The target was a cyclophilin TM1367-like domain-containing protein from Halobacteria, possibly a single domain of it: MSESDLVVTVDGTEIEASWASESPETRRALADVLPVEGRAARWGDELYFDVSVNVDLEPNARAEVEPGTIAYWPQGPAVCLFWGPTPASTGTQPRAASPVNVVAQLDDITPLSRLPDGAGATVRIVDN

The starting design was a 93-residue minibinder: QEELEKILEKKIKRLKKEVEKANLDPRQRDMLEVLLDALREQKENPEIFRRYLDDSYESLANSEEAAEIFFMIQKLFENYSRLRREYEREKSQ

Computed backbone of the complex, before any changes:
């Protein structure tokens, strides 16, 4: 058990991640359907892909998040990975189009920051 | 110039009303609203906004109502960019 909670793969590059406590219902629902995989679309410094999870916004939902945030966006419904400014941002912080339920945090955003501008990716999330 | 910005703002407000009235998926509504706000905020870096338009196309182009409003935003951005370049050229002469 020396490993993180999750492994996120972005075009074959593995990134460790840990569950957050902010959105317990969303975490449970997402965990129940892991592994998930999708061809993620790009939206600034965000990747997102559709997921078959239907959960309402939770009390700690917010639009502005930290780099490395993994969140669930009910309006997709989608899982989102954030690492920098998006079209919704007013500064350097990542910002979703509308409030999201934060579920996890990536340990390292470097592989995401190396993606070419506008590039999507195949994203897979697996529990350890 | 102040007059150009007033014209842009008036057109943005009109398009926001079009988004409000349209029968859009929640994803599309949220994204179009963000693009309109970003157009107001990205005046100094139009290349970043152009990339945001390109990113958004895939999610907006599969619905006639969403695509129509997206096209209007794109056209507004292009017209504004052209007029701004003309103003900057005249100012430097």
């Amino acid at each position: 058990m020396s490993e993180s909670d999750l492994v996120v793969t972005v075009d074959g590059t593995e990134i460790e991640a840990s569950w957050a406590s902010e959105s317990p219902e969303t975490r449970r629902a997402l965990a129940d359907v892991l592994p998930v995989e999708g061809r993620a679309a790009r939206w600034g410094d965000e990747l997102y892909f559709d997921v078959s999870v239907n959960v309402d916004l939770e009390p700690n939902a917010r639009a502005e998040v930290e780099p490395g945030t993994i969140a669930y966006w009910p309006q997709g419904p989608a899982v989102c990975l954030f690492w920098g400014p998006t079209p919704a941002s007013t500064g350097t912080q990542p910002r979703a189009a509308s409030p999201v339920n934060v579920v996890a945090q990536l340990d390292d955003i470097t592989p995401l920051s190396r993606l070419p501008d506008g590039a999507g990716a195949t994203v897979r999330i697996v529990d350890n | 110039q102040e007059e150009l910005e007033k014209i842009l703002e008036k057109k943005i407000k009109r398009l926001k009303k079009e988004v409000e009235k349209a029968n859009l998926d929640p994803r599309q509504r949220d994204m179009l609203e963000v693009l309109l706000d970003a157009l107001r905020e990205q005046k100094e870096n139009p290349e970043i906004f152009r990339r945001y338009l390109d990113d958004s196309y895939e999610s907006l182009a599969n619905s006639e109502e969403a695509a129509e409003i997206f096209f209007m935003i794109q056209k507004l951005f292009e017209n504004y960019s052209r007029l701004r370049r003309e103003y900057e050229r005249e100012k430097s002469q």

The site on the target combined strand residues, including Trp43, Tyr48, Asp50 and Trp73, with loops carrying Gln75, Pro87, Ser98 and Asp117. The binder met this surface with its second and third helices. All structures and effects on binding described here came from calculation, and none was measured in an experiment. Each variant was compared with its parent, the best design up to that point.

## Asp30Tyr

Asp30Tyr, in the binder's second helix, was predicted to bind worse. The aspartate had formed hydrogen bonds with target Gln75 and Ser98, whereas tyrosine only rested against them. These polar loop residues probably suited a compact hydrogen-bond acceptor better than a bulky ring.

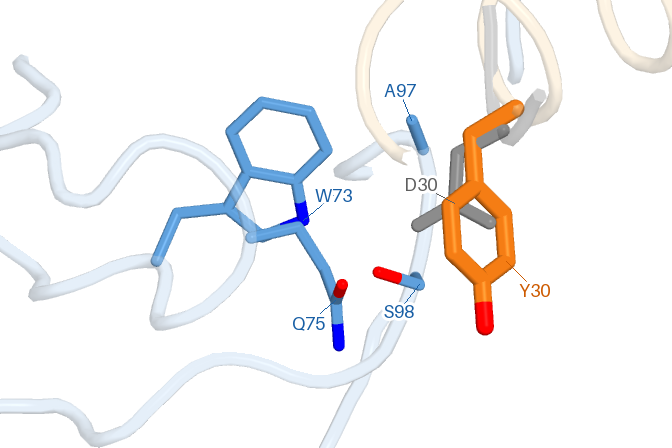
Asp30Tyr is shown with the old side chain in gray, the new one in orange, and target Trp73, Gln75, Ala97 and Ser98 in blue. Each close-up shows one of several predicted models, with close polar atoms joined by dashes; the text follows the consensus of the predictions, so the two can differ.

## Met31Leu

The calculation strongly disfavored Met31Leu, at the next position along the helix. Both side chains lay against target Trp43, but elsewhere binder Tyr52 lost contact with target Gly44. Leucine is branched and less flexible than methionine, so it may have fitted against the tryptophan only by disturbing nearby packing.

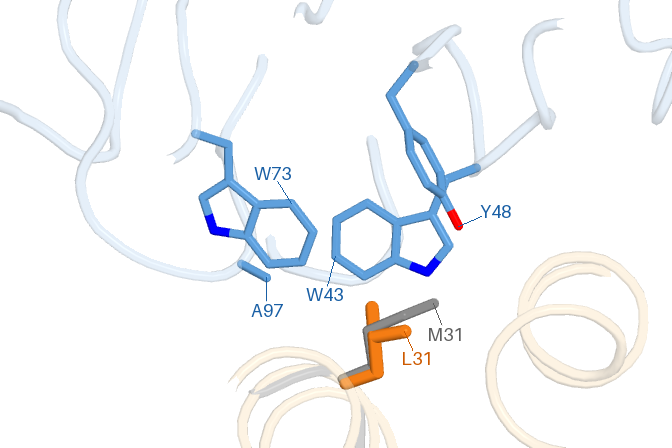
Met31Leu is shown with target Trp43, Tyr48, Trp73 and Ala97.

## Arg51Lys

In the third helix, Arg51Lys was disfavored by the calculation. Arginine had packed against target Asp117 and formed a salt bridge with it. Lysine only grazed that residue, and binder Tyr52 again lost contact with target Gly44. Since both side chains are positive, arginine's longer reach and broad guanidinium group probably mattered.

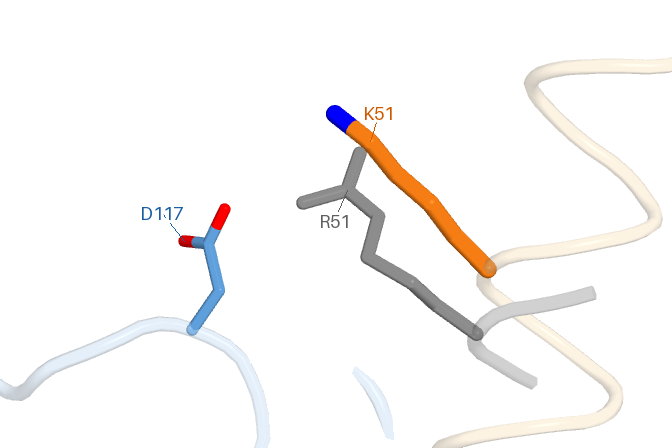
Arg51Lys is shown beside target Asp117.

## Tyr52Phe

The variant carrying Tyr52Phe, also in the third helix, was predicted to bind worse. Phenylalanine preserved the packing against target Gly44, Thr86 and Pro87 but lost the hydrogen bond to the Thr86 backbone. The two side chains differ only by a hydroxyl, which pointed to that bond as the likely reason for the preference.

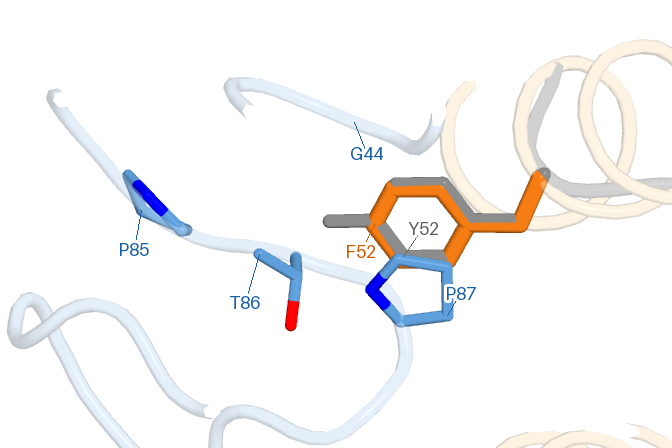
Tyr52Phe is shown with target Gly44, Pro85, Thr86 and Pro87.

## Arg27Met

Arg27Met, in the second helix, was predicted to bind about as well as the parent and was not adopted. Arginine had made a salt bridge with target Asp50, packed against Trp73 and Gly76, and hydrogen-bonded to the Gly76 backbone, while its own backbone bonded to that of Gln75. Methionine kept only the Trp73 contact. The lost interactions may have added little net benefit, since polar groups must give up water to pair with each other.

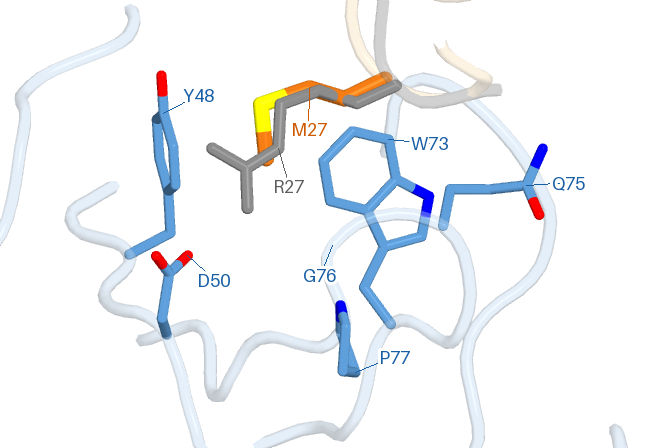
Arg27Met is shown with target Tyr48, Asp50, Trp73, Gln75, Gly76 and Pro77.

## Arg27His

At the same position, Arg27His was predicted to bind far worse. Histidine touched target Trp73 and Gln75 but made none of arginine's polar interactions. The binder also shifted on the target, and its Tyr52 lost contact with target Gly44. Because methionine had been tolerated without those polar interactions, the short, rigid ring was the likelier cause.

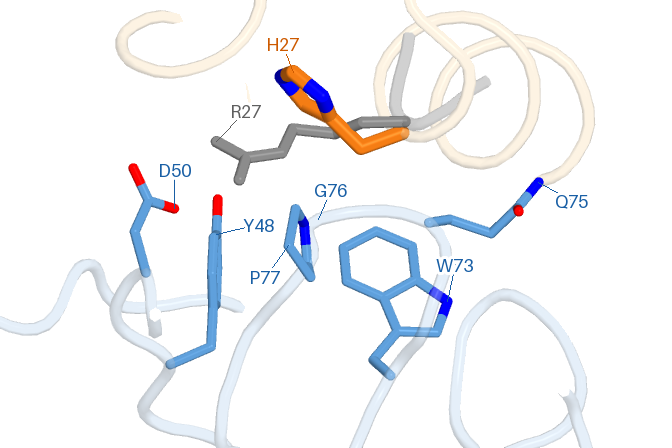
Arg27His is shown with target Tyr48, Asp50, Trp73, Gln75, Gly76 and Pro77.

## Val34Ile

Val34Ile, further along the second helix, was strongly disfavored by the calculation. Isoleucine met the same target residues as valine, namely Trp43, Pro87, Ala88 and Ala97, but binder Pro26 came away from target Gln75. This hydrophobic patch may have been too snug to take an extra carbon without nudging the helix.

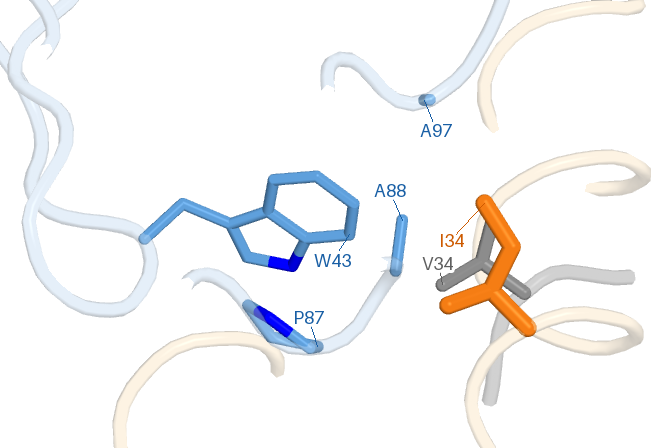
Val34Ile is shown among target Trp43, Pro87, Ala88 and Ala97.

## Gln42Ala

Gln42Ala, late in the second helix, was predicted to bind better, and this variant became the parent. Neither glutamine nor alanine touched the target consistently, so the contacts did not explain the gain. Alanine's strong tendency to form helices may have helped indirectly.

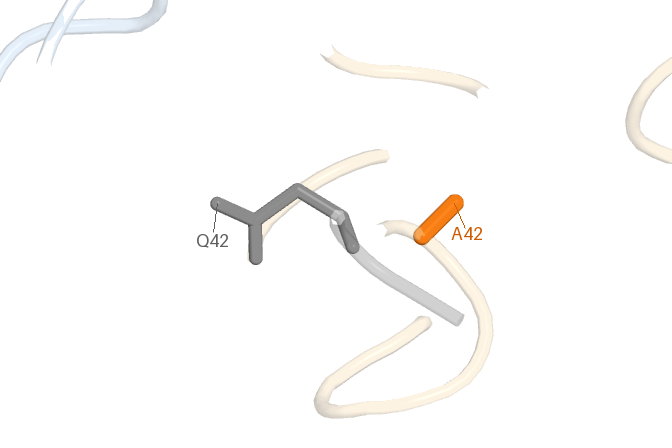
Gln42Ala is shown with no target residue close enough to draw.

## Met31Leu with Ala42 present

On the new parent, Met31Leu was again strongly disfavored by the calculation. Methionine had rested against target Trp43, but the leucine variant could not be placed reliably on the target, so its contacts were unknown. A loss on both parents strengthened the inference that this position needed a particular shape as well as hydrophobicity.

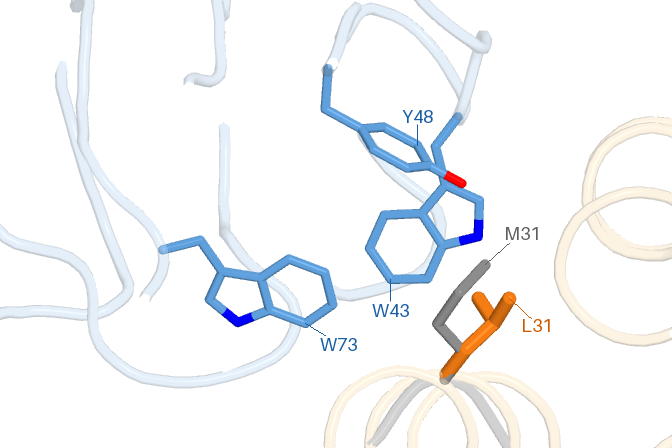
The Met31Leu variant is laid onto the earlier design's pose, with target Trp43, Tyr48 and Trp73.

## Asp30Ile

The calculation disfavored Asp30Ile. Isoleucine lay against target Trp73, Gln75, Ala97 and Ser98, but could not reproduce aspartate's hydrogen bonds to Gln75 and Ser98. As with tyrosine, packing apparently failed to make up for well-placed polar interactions.

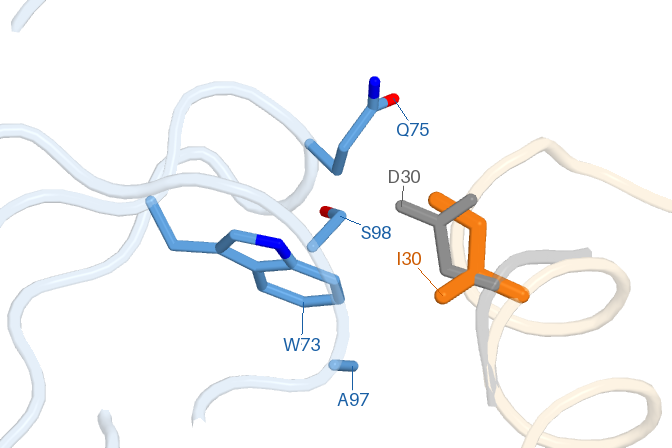
Asp30Ile is shown with target Trp73, Gln75, Ala97 and Ser98.

## Arg27Lys

With Arg27Lys, the design was predicted to bind worse. The binder adopted a different pose, in which lysine had no lasting contact with the target, so arginine's interactions around Asp50 and Trp73 were gone. Positive charge alone was evidently insufficient. The residues that fared best here, arginine and methionine, both lay against Trp73 without the binder moving.

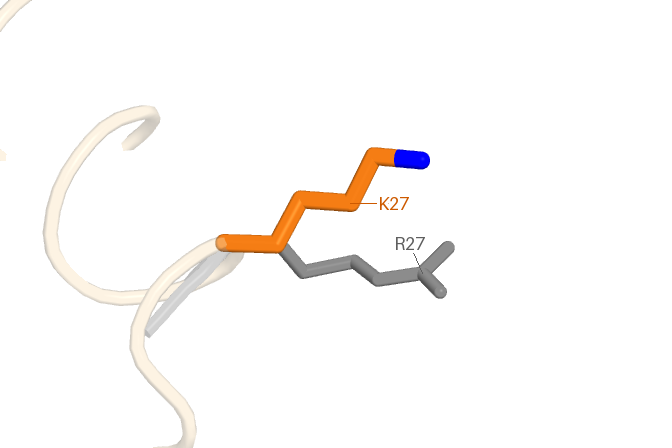
Arg27Lys is shown with the old binder laid onto the new pose and no target residue close enough to draw.

## Met31Ala

Met31Ala was predicted to bind far worse, and the calculation found no dependable arrangement for the complex. Alanine was probably too short to replace methionine against target Trp43. Together with the leucine variants, this suggested a need for both length and flexibility.

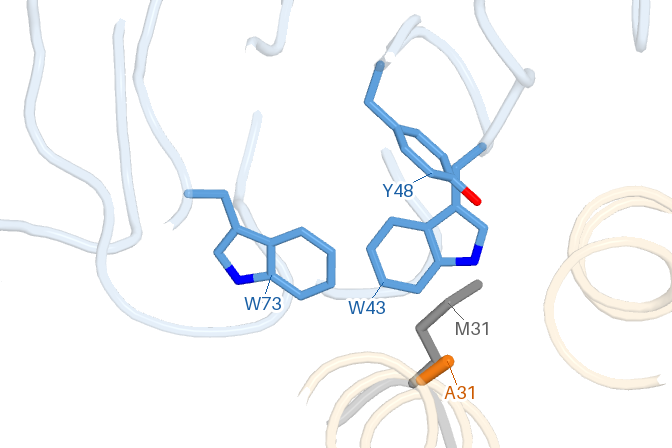
The Met31Ala variant is laid onto the earlier design's pose, with target Trp43, Tyr48 and Trp73.

## Val34Gly

Val34Gly was disfavored by the calculation. Valine's packing against target Trp43, Pro87, Ala88 and Ala97 disappeared, and the binder settled differently, with glycine making no persistent contact. Glycine has no side chain to fill the patch and can also loosen a helix. Valine thus seemed well sized for the space, with isoleucine the costlier departure.

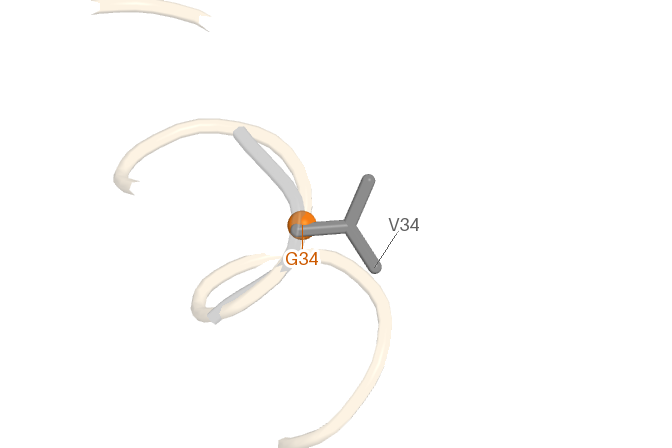
Val34Gly is shown with the old binder laid onto the new pose and no target residue near enough to draw.

## Glu41Arg

The calculation favored Glu41Arg, late in the second helix, and the change was carried forward alongside Gln42Ala. Glutamate had made no steady contact with the target. Arginine hydrogen-bonded to the backbone of target Pro87 and Ser89 and packed against Thr90. Its long side chain can donate hydrogen bonds to backbone carbonyls, which glutamate cannot, and this probably extended the binder's hold on the loop.

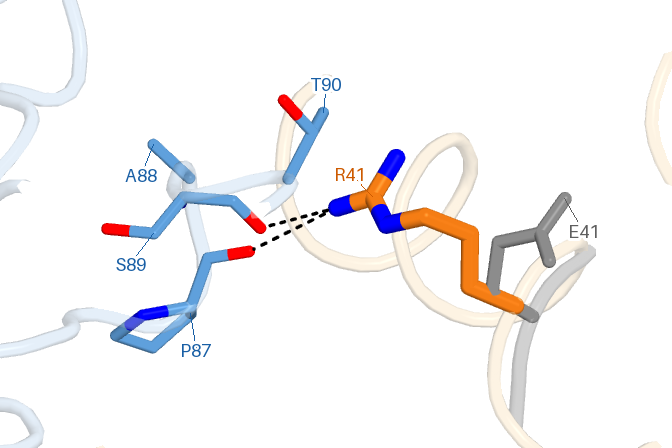
Glu41Arg is shown with target Pro87, Ala88, Ser89 and Thr90.

## Lys43Ala

Lys43Ala, near the end of the second helix, left predicted binding about the same and was not kept. Neither residue engaged the target consistently. Alanine had helped at neighboring position 42, so its benefit was not general to this stretch of helix.

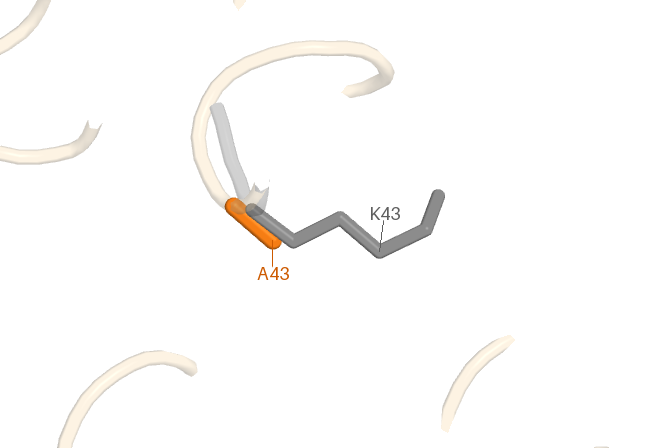
Lys43Ala is shown with no target residue close enough to draw.

## Lys6Arg

In the first helix, Lys6Arg was neither favored nor disfavored by the calculation, and the parent was retained. Neither side chain made lasting contact with the target, and a change that preserved charge away from the interface presumably had little to alter.

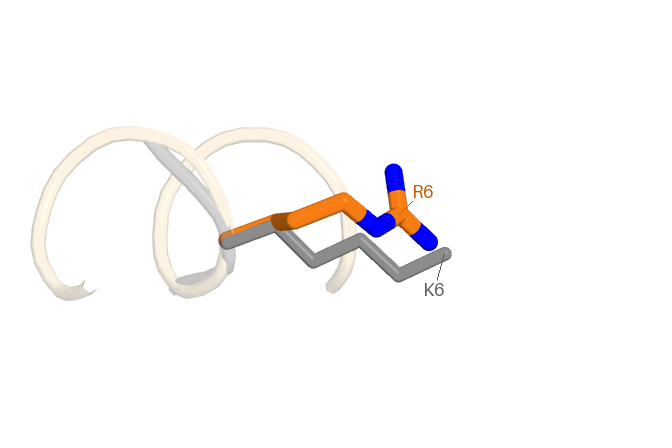
Lys6Arg is shown with no target residue near enough to draw.

## The resulting design

The best design combined Glu41Arg and Gln42Ala: QEELEKILEKKIKRLKKEVEKANLDPRQRDMLEVLLDALRRAKENPEIFRRYLDDSYESLANSEEAAEIFFMIQKLFENYSRLRREYEREKSQ

It was predicted to bind far better than the starting design, and its interface was modelled with confidence.

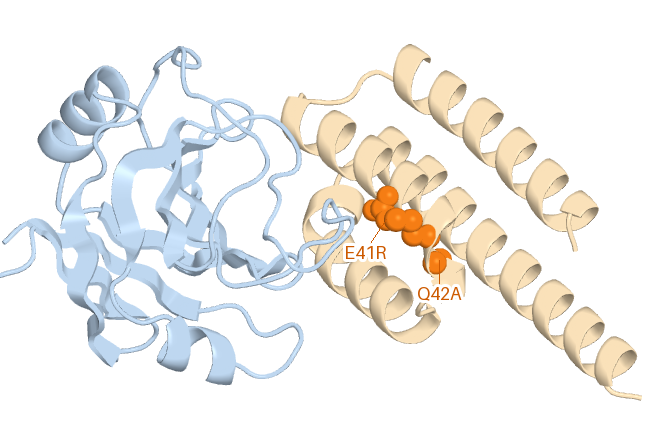
The final complex is shown with the target in pale blue, the binder in pale orange, and the side chains changed by Glu41Arg and Gln42Ala as orange spheres.

## What this target wants from a binder

The predictions favored closely fitted hydrophobic side chains against target Trp43: a long, flexible methionine at binder position 31 and a compact valine at 34. Around them, the preferred binder residues made specific polar interactions, Asp30 with target Gln75 and Ser98, Arg51 with target Asp117, and Tyr52 and Arg41 with the backbone of the target loop around Pro87. Position 27 accepted arginine or methionine against target Trp73, and alanine was preferred to glutamine at 42, outside the steady contacts. Binder Pro26, Asp55, Ser56 and Ser59 also touched the target but were never varied.

The changes to avoid, by these predictions, were altering size or branching at 31 and 34, placing histidine or lysine at 27, and giving up the polar interactions at 30, 51 and 52. Chemical resemblance was a poor guide at this interface, where Met31Leu, Val34Ile, Arg27Lys, Arg51Lys and Tyr52Phe all looked conservative and were all predicted to bind worse.